# Fitting a nanobody to an archaeal SpoVT-AbrB domain-containing protein

How can a binder cover a shallow, largely nonpolar helix face while satisfying the hydroxyl and acidic groups around it? This site on an archaeal SpoVT-AbrB domain-containing protein poses that problem. All structures and binding effects here are computed, and only experiments could confirm them.

Target: MVGENISSVDTKGRVLIPQGLRDALSLKAGERVILELDTATKTIHLSPSHEKKLLRLQIMLDDKPGSLASAATSLAEMGVDLVNTHSHSSDRGEKAVWTVDCNPGKATVQDIKANLGKVWAKLLSAEWE

Starting nanobody: QVQLVESGGGLVQAGASLRLSCAASGSLSFDGFAFFGWYRQAPGKQRELVAAIDSDDGSTNYADSVKGRFTISRDRAKNMVYLQMNSLKPEDTAVYYCNFVAYGFRRNALSWGQGTQVTVSS

Predicted complex (target, then binder):
């Protein structure tokens, strides 16, 4: 597939996404894509905007050391795929709130709530975006 | 894929020390966050975090029940993670597991070792 995946940036800053890649992503003309710069690798990641609805979780972490590691482990064991993660915020500054945008895979919101509770984390909200 | 192999468990008397080792191999580099951790699970109880070390900045975290007695450390050159356990108590009896959890752009990792038994007799 080398060669099929090479495209030039034109004078207007446009780049053709090769047909094979568009077919693999089920990307049609007129559909929106998400472009994200990865500054560490100096690459741009392109994802279809359609059907990539993300579940936004707000998770209250106990202020005990290791709470993030435990919560991350629990999510990973359930197959939850984190797409975006944000620094926490707190209404009173007493406990951290970890906000993540995820693809939950096969995990339900109830699965996530129950398993986070086992590691002293509390699911505050789960909203599709 | 990350592979983890623990060693160093055994039977000891209360007050003794043990050092657990975890040899890590595979792709350990992630552009998000990553932790090595030691967990333990006693019979009939849920697995609990004992200690964690941030893979990037080396900061450490401990469960309250082990603070001051246990120390997690890492040898980056050898890809080893250690748990030094001092002043062991019967309630420290458990199977101890090393884990690695990472979330990065485009990929995540979760790996567990097979566990090593630590038994502390009174």

Numbering is sequential along each chain, without an antibody scheme. Replacements always refer to the binder.

Initially, binder F33 and F35 in CDR1 and V101 and L110 in CDR3 cover the target helix spanning L68 to E77. Binder Y39 and N99 hydrogen-bond to target T73, and framework R47 pairs with target E77. This design is the first running best.

## D31S/Y103E/A109G

What if an acid leaves CDR1 and another enters CDR3? The mutant ranks lower, with no reliable pose. Binder Y103 had rested against target A72 and L82 and hydrogen-bonded to the A76 backbone, a role glutamate probably fills poorly. Neither D31 nor A109 had a steady contact.

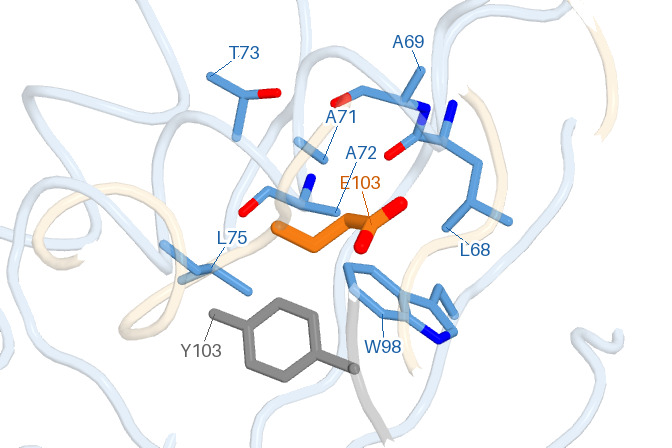
Y103E laid onto the earlier pose near target A72, T73 and L75, with the old side chain gray, the new one orange and target residues blue. These views use one predicted model apiece and draw its polar contacts as dashes; the text follows the consensus of the predictions, so the two can differ.

## D31S/S55V/N108R

How does the same serine fare alongside valine and arginine? Computed binding goes up. Binder N108 had hydrogen-bonded to target D81; arginine makes that a salt bridge, lies along A76 and G79, and bonds to the V80 backbone. Binder S31 gains a hydrogen bond to target E36, while V55 makes no steady contact. Both gains plausibly suit this acidic surface, and the mutant becomes the running best.

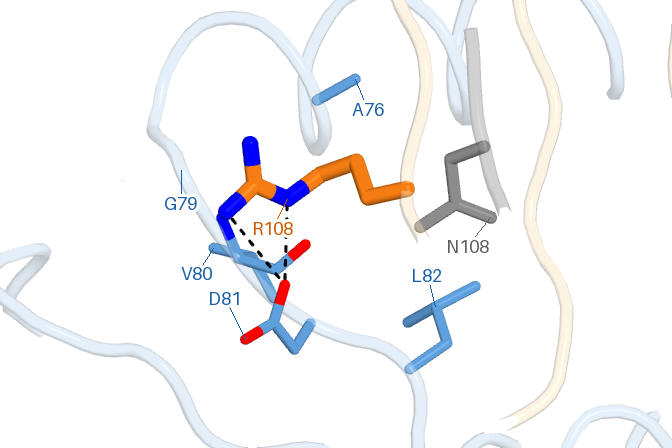
N108R beside target A76, G79, V80 and D81.

## F35L/N99L/G104S

Can leucine replace both a ring and an amide while a glycine becomes serine? This mutant ranks far lower and cannot be placed reliably. Binder F35 had covered target L68 and A69, and N99 had bonded to target T73. Leucine offers less surface than the ring and cannot accept or donate that hydrogen bond, so either loss could matter.

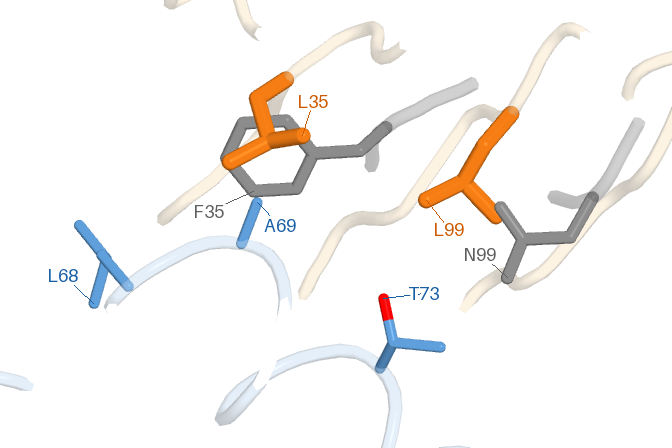
F35L and N99L near target L68, A69 and T73.

## S31D/D56Y/F105S/L110F

What comes of redistributing rings and restoring an aspartate? The combination is expected to reduce affinity, and the pose shifts. Binder positions 31 and 105 both lose their hold on target E36, and Y56 finds no steady partner. F110 adds target T73 to leucine's A76 and E77 contacts, apparently without compensating.

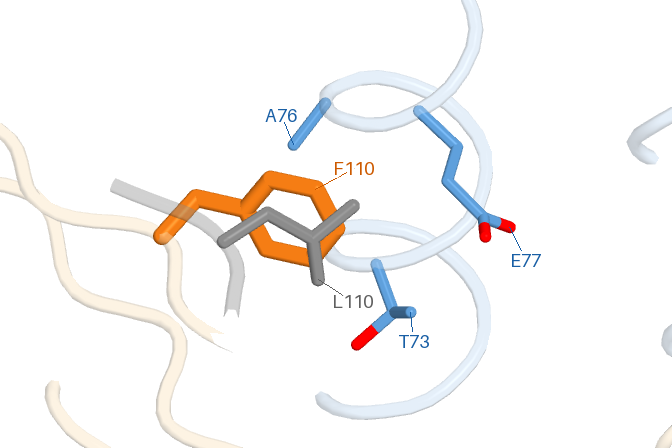
L110F against target T73, A76 and E77.

## F30Q/V101P/Y103Q

Do two glutamines and a proline suit these loops? Computed binding goes down, and the binder sits differently. Binder V101 had touched target A72 and T73, while Y103 lay among A72, A76, D81 and L82. None of the new residues holds a steady contact, suggesting that the old side chains help seat CDR3.

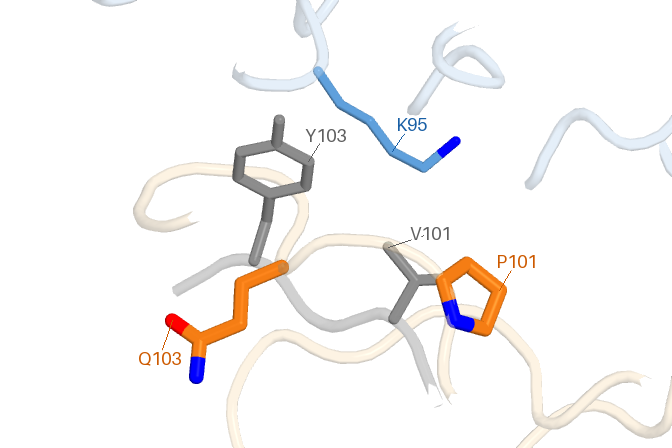
Y103Q and V101P near target K95, with the old binder laid onto the new pose.

## S31R/F35T/R108G/L110E

What happens when charges move and side chains shrink? Computed binding falls sharply, leaving no dependable pose. The binder gives up F35's ring and R108's salt bridge, and trades S31's hydroxyl for a long cation. Glutamate replaces L110 beside target E77, where repulsion is plausible.

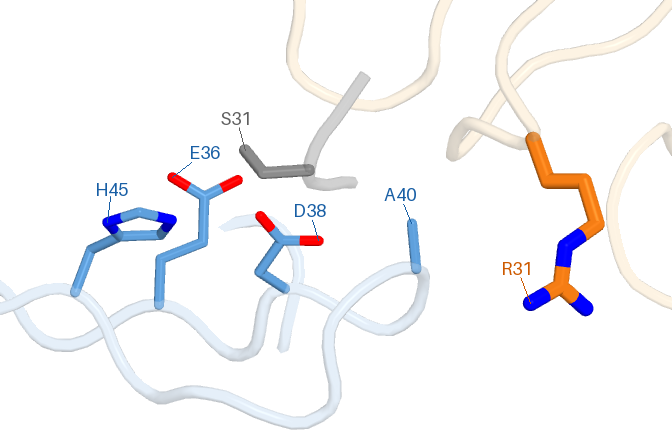
S31R laid onto the earlier pose near target E36, D38 and H45.

## S59I/T60F/F105S/R108L

Can CDR3 trade a charge and a ring while CDR2 becomes more hydrophobic? These replacements are expected to enhance affinity. Binder L108 gives up the salt bridge to target D81 but nestles against L75, A76 and L82, a plausible nonpolar fit. Binder S105 keeps its backbone bond to target E36, although S31 loses its bond there. In CDR2, F60 only grazes target P65 and I59 has no steady contact. This is the new running best.

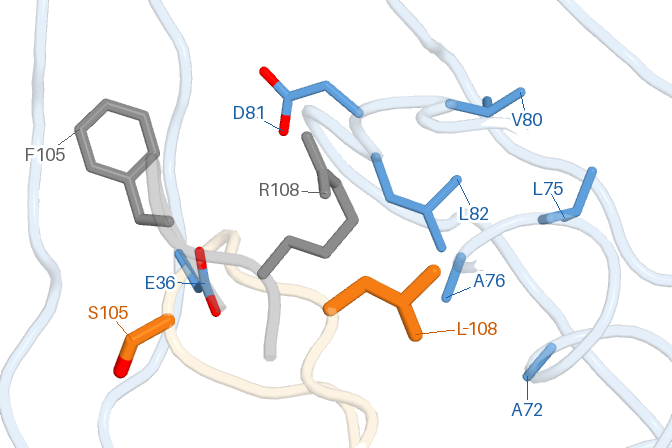
R108L and F105S with target E36, L75, A76 and L82.

## F35L/N99Q/Y103S

How do smaller replacements for two rings combine with a longer amide? The mutant ranks far lower, its placement uncertain. Binder Y103, now against target L82 and T85, loses its ring, as does F35. Glutamine at 99 can still hydrogen-bond, but its extra length may misalign it with target T73.

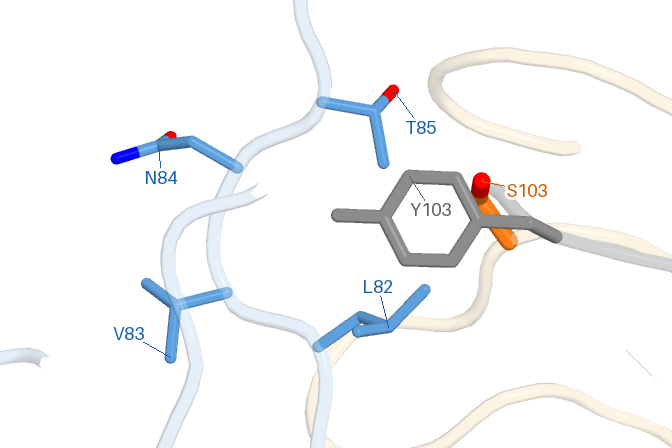
Y103S beside target L82, V83, N84 and T85.

## F60Y/L108V/L110M

Are conservative replacements interchangeable here? Computed binding drops steeply, and no trustworthy pose emerges. Valine may be too short to span target L75, A76 and L82 as binder L108 does. Flexible methionine may fit target T73, A76 and E77 less snugly than L110.

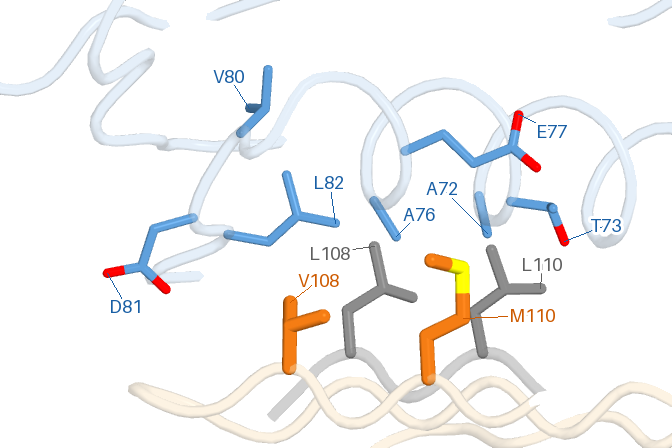
L108V and L110M near target T73, A76, E77 and L82.

## F33R/I59F/G104L

What follows from a charge in CDR1 and added bulk elsewhere? The set is expected to reduce affinity greatly, and the pose is unresolved. Binder F33 had nestled against target L68, A72 and W98, nonpolar surroundings that probably disfavor arginine. Leucine at 104 may also restrict a bend that glycine allows.

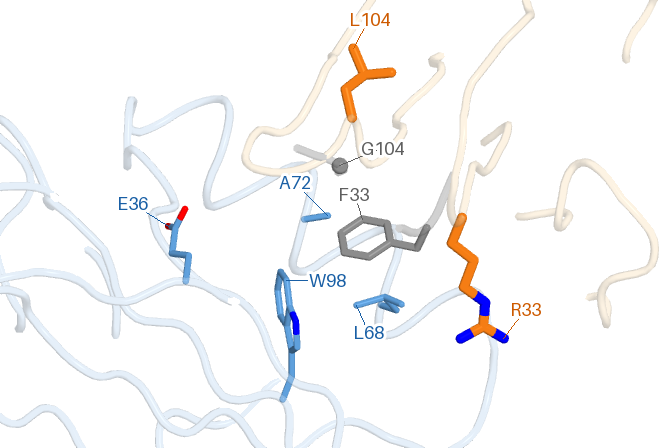
F33R and G104L near target E36, L68, A72 and W98.

## I59V/V101S/L110T

How does the binder respond to smaller side chains, two bearing hydroxyls? It ranks far lower, without a settled pose. Binder V101 had covered target A69 and A72, and L110 the next stretch of helix. Serine and threonine probably cover these surfaces less well.

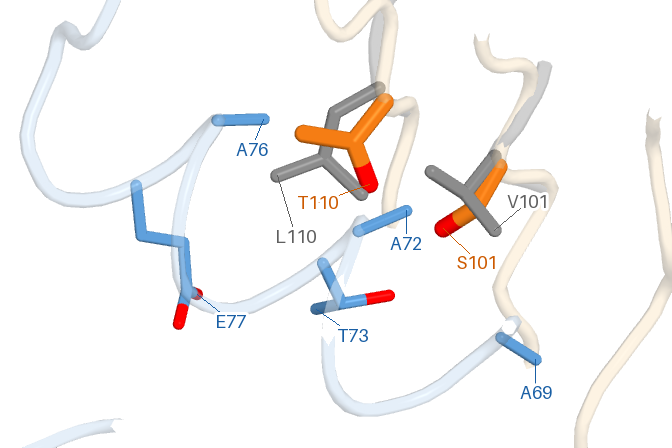
V101S and L110T laid onto the earlier pose near target A69, A72, T73 and A76.

## Y103M/R106D/R107E

What does reversing two CDR3 charges do, together with a methionine? Computed binding goes down. Binder M103 keeps target L82 but trades T85 for V83. R106 had touched target I34 and V83 and bonded through its backbone to E36. The new acids merely brush target D81 and L82, perhaps because like charges repel.

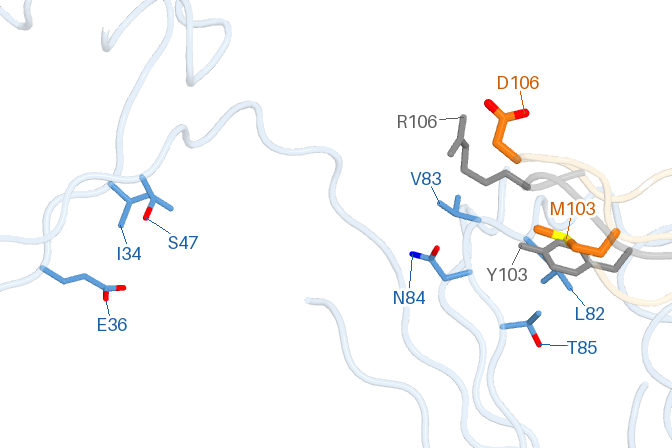
R106D and Y103M with target I34, E36, L82 and V83.

## F33Q/R106G/L108V

Can glutamine, glycine and valine stand in for larger residues? The mutant ranks much lower and has no convincing pose. Binder F33, R106 and L108 had covered separate patches around target W98, I34 and L75, respectively. Trimming all of them probably leaves too little buried surface.

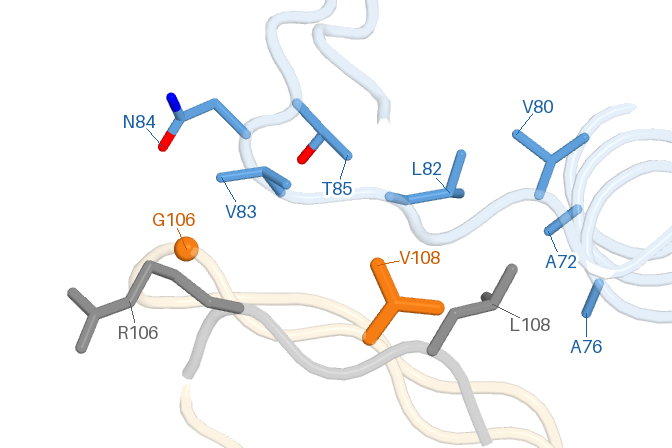
R106G and L108V near target A76, L82 and V83.

## V101A/R106K/L108Y

What if CDR3 keeps its charge but changes shape? Computed binding goes far down, and the pose becomes uncertain. Alanine at 101 offers target A69 and A72 less surface, while tyrosine may crowd the space binder L108 filled. Lysine's share in the result is unknown.

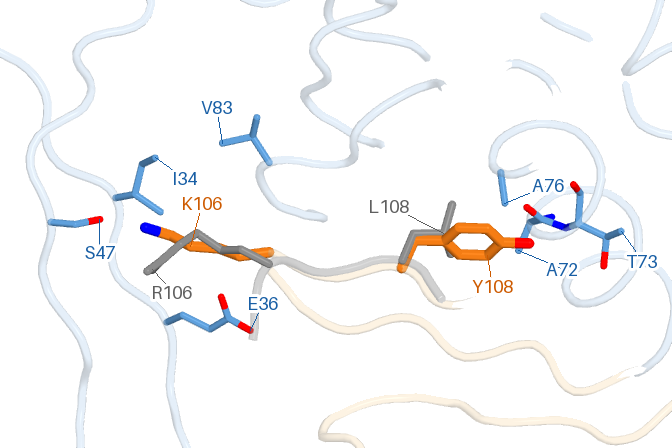
L108Y and R106K laid onto the earlier pose near target E36, A76 and V83.

## I59S/F60T/Y103E

How does glutamate fare with the starting residues restored at 59 and 60? The mutant ranks lower. Binder E103 hydrogen-bonds to target T85 but loses tyrosine's contact with L82, and R107 gains a salt bridge to target D81. Binder S59 and T60 just skim target P65. New polar bonds apparently do not offset the lost nonpolar contact.

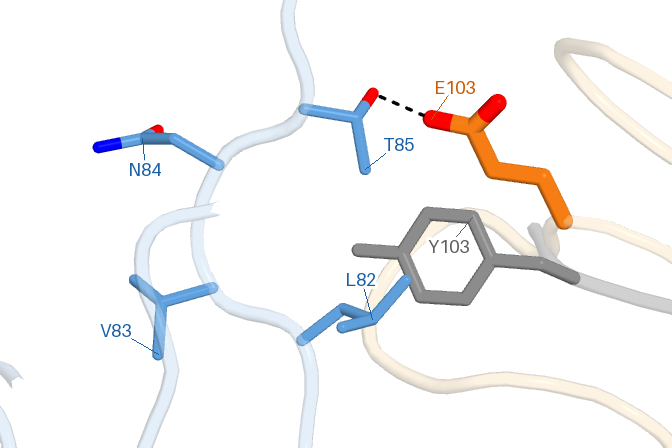
Y103E beside target L82, N84 and T85.

## F30Y/F35W/N61G

What do larger CDR1 rings and a CDR2 glycine bring? Computed binding goes up. Binder W35 keeps target A69 and exchanges L68 for P65 and G66, an exposed loop that could suit a broad, flat ring. G61 withdraws somewhat from target P65, perhaps making room, while Y30 has no steady contact. Framework L49 gains target W120. The mutant takes over as the running best.

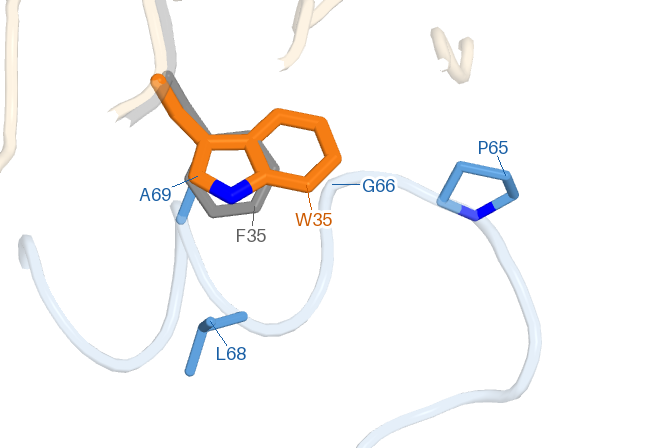
F35W against target P65, G66, L68 and A69.

## S31G/G32V/F60T

Does moving a CDR1 glycine matter when threonine returns at 60? The mutant ranks higher and becomes the running best. Binder G31 has no steady contact, V32 lightly touches target T85, and T60 skims target P65 as phenylalanine did. These contacts do not explain the gain.

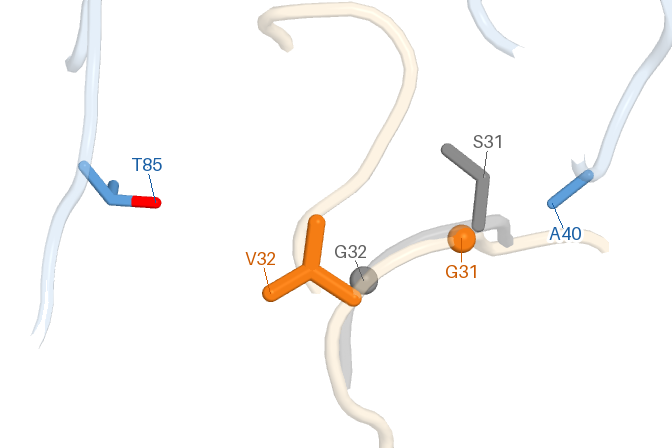
S31G and G32V near target A40 and T85, with the old binder laid onto the new pose.

## What this target wants

The overall best carries F30Y/D31G/G32V/F35W/S55V/S59I/N61G/F105S/N108L. It ranks far higher than the start, with a confidently predicted interface.

Final nanobody: QVQLVESGGGLVQAGASLRLSCAASGSLSYGVFAWFGWYRQAPGKQRELVAAIDVDDGITGYADSVKGRFTISRDRAKNMVYLQMNSLKPEDTAVYYCNFVAYGSRRLALSWGQGTQVTVSS

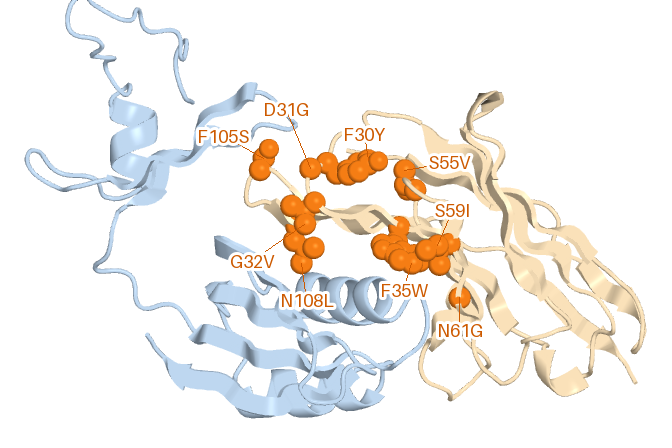
The final complex, with the target pale blue, the binder pale orange and side chains that differ from the start as orange spheres.

Every mutant combines replacements, so individual preferences are inferences. The predictions favor nonpolar cover along the target helix: binder F33 against L68, A72 and W98, a large aromatic at 35 over P65, G66 and A69, and valine at 101 over A69 and A72. Leucines suit binder positions 108 and 110, on either side of target A76. Tyrosine at 103 covers target L82 and T85 and bonds to the V83 backbone.

Polar partners complete the modelled fit. Binder Y39 and N99 bond to target T73, binder R47 and W112 engage target E77, binder R106 pairs with target E36, and binder D64 pairs with target K64.

The predictions argue against shrinking the side chains at binder positions 33, 35, 101 and 103, replacing N99 or either leucine, and adding acids to CDR3 near the target's own.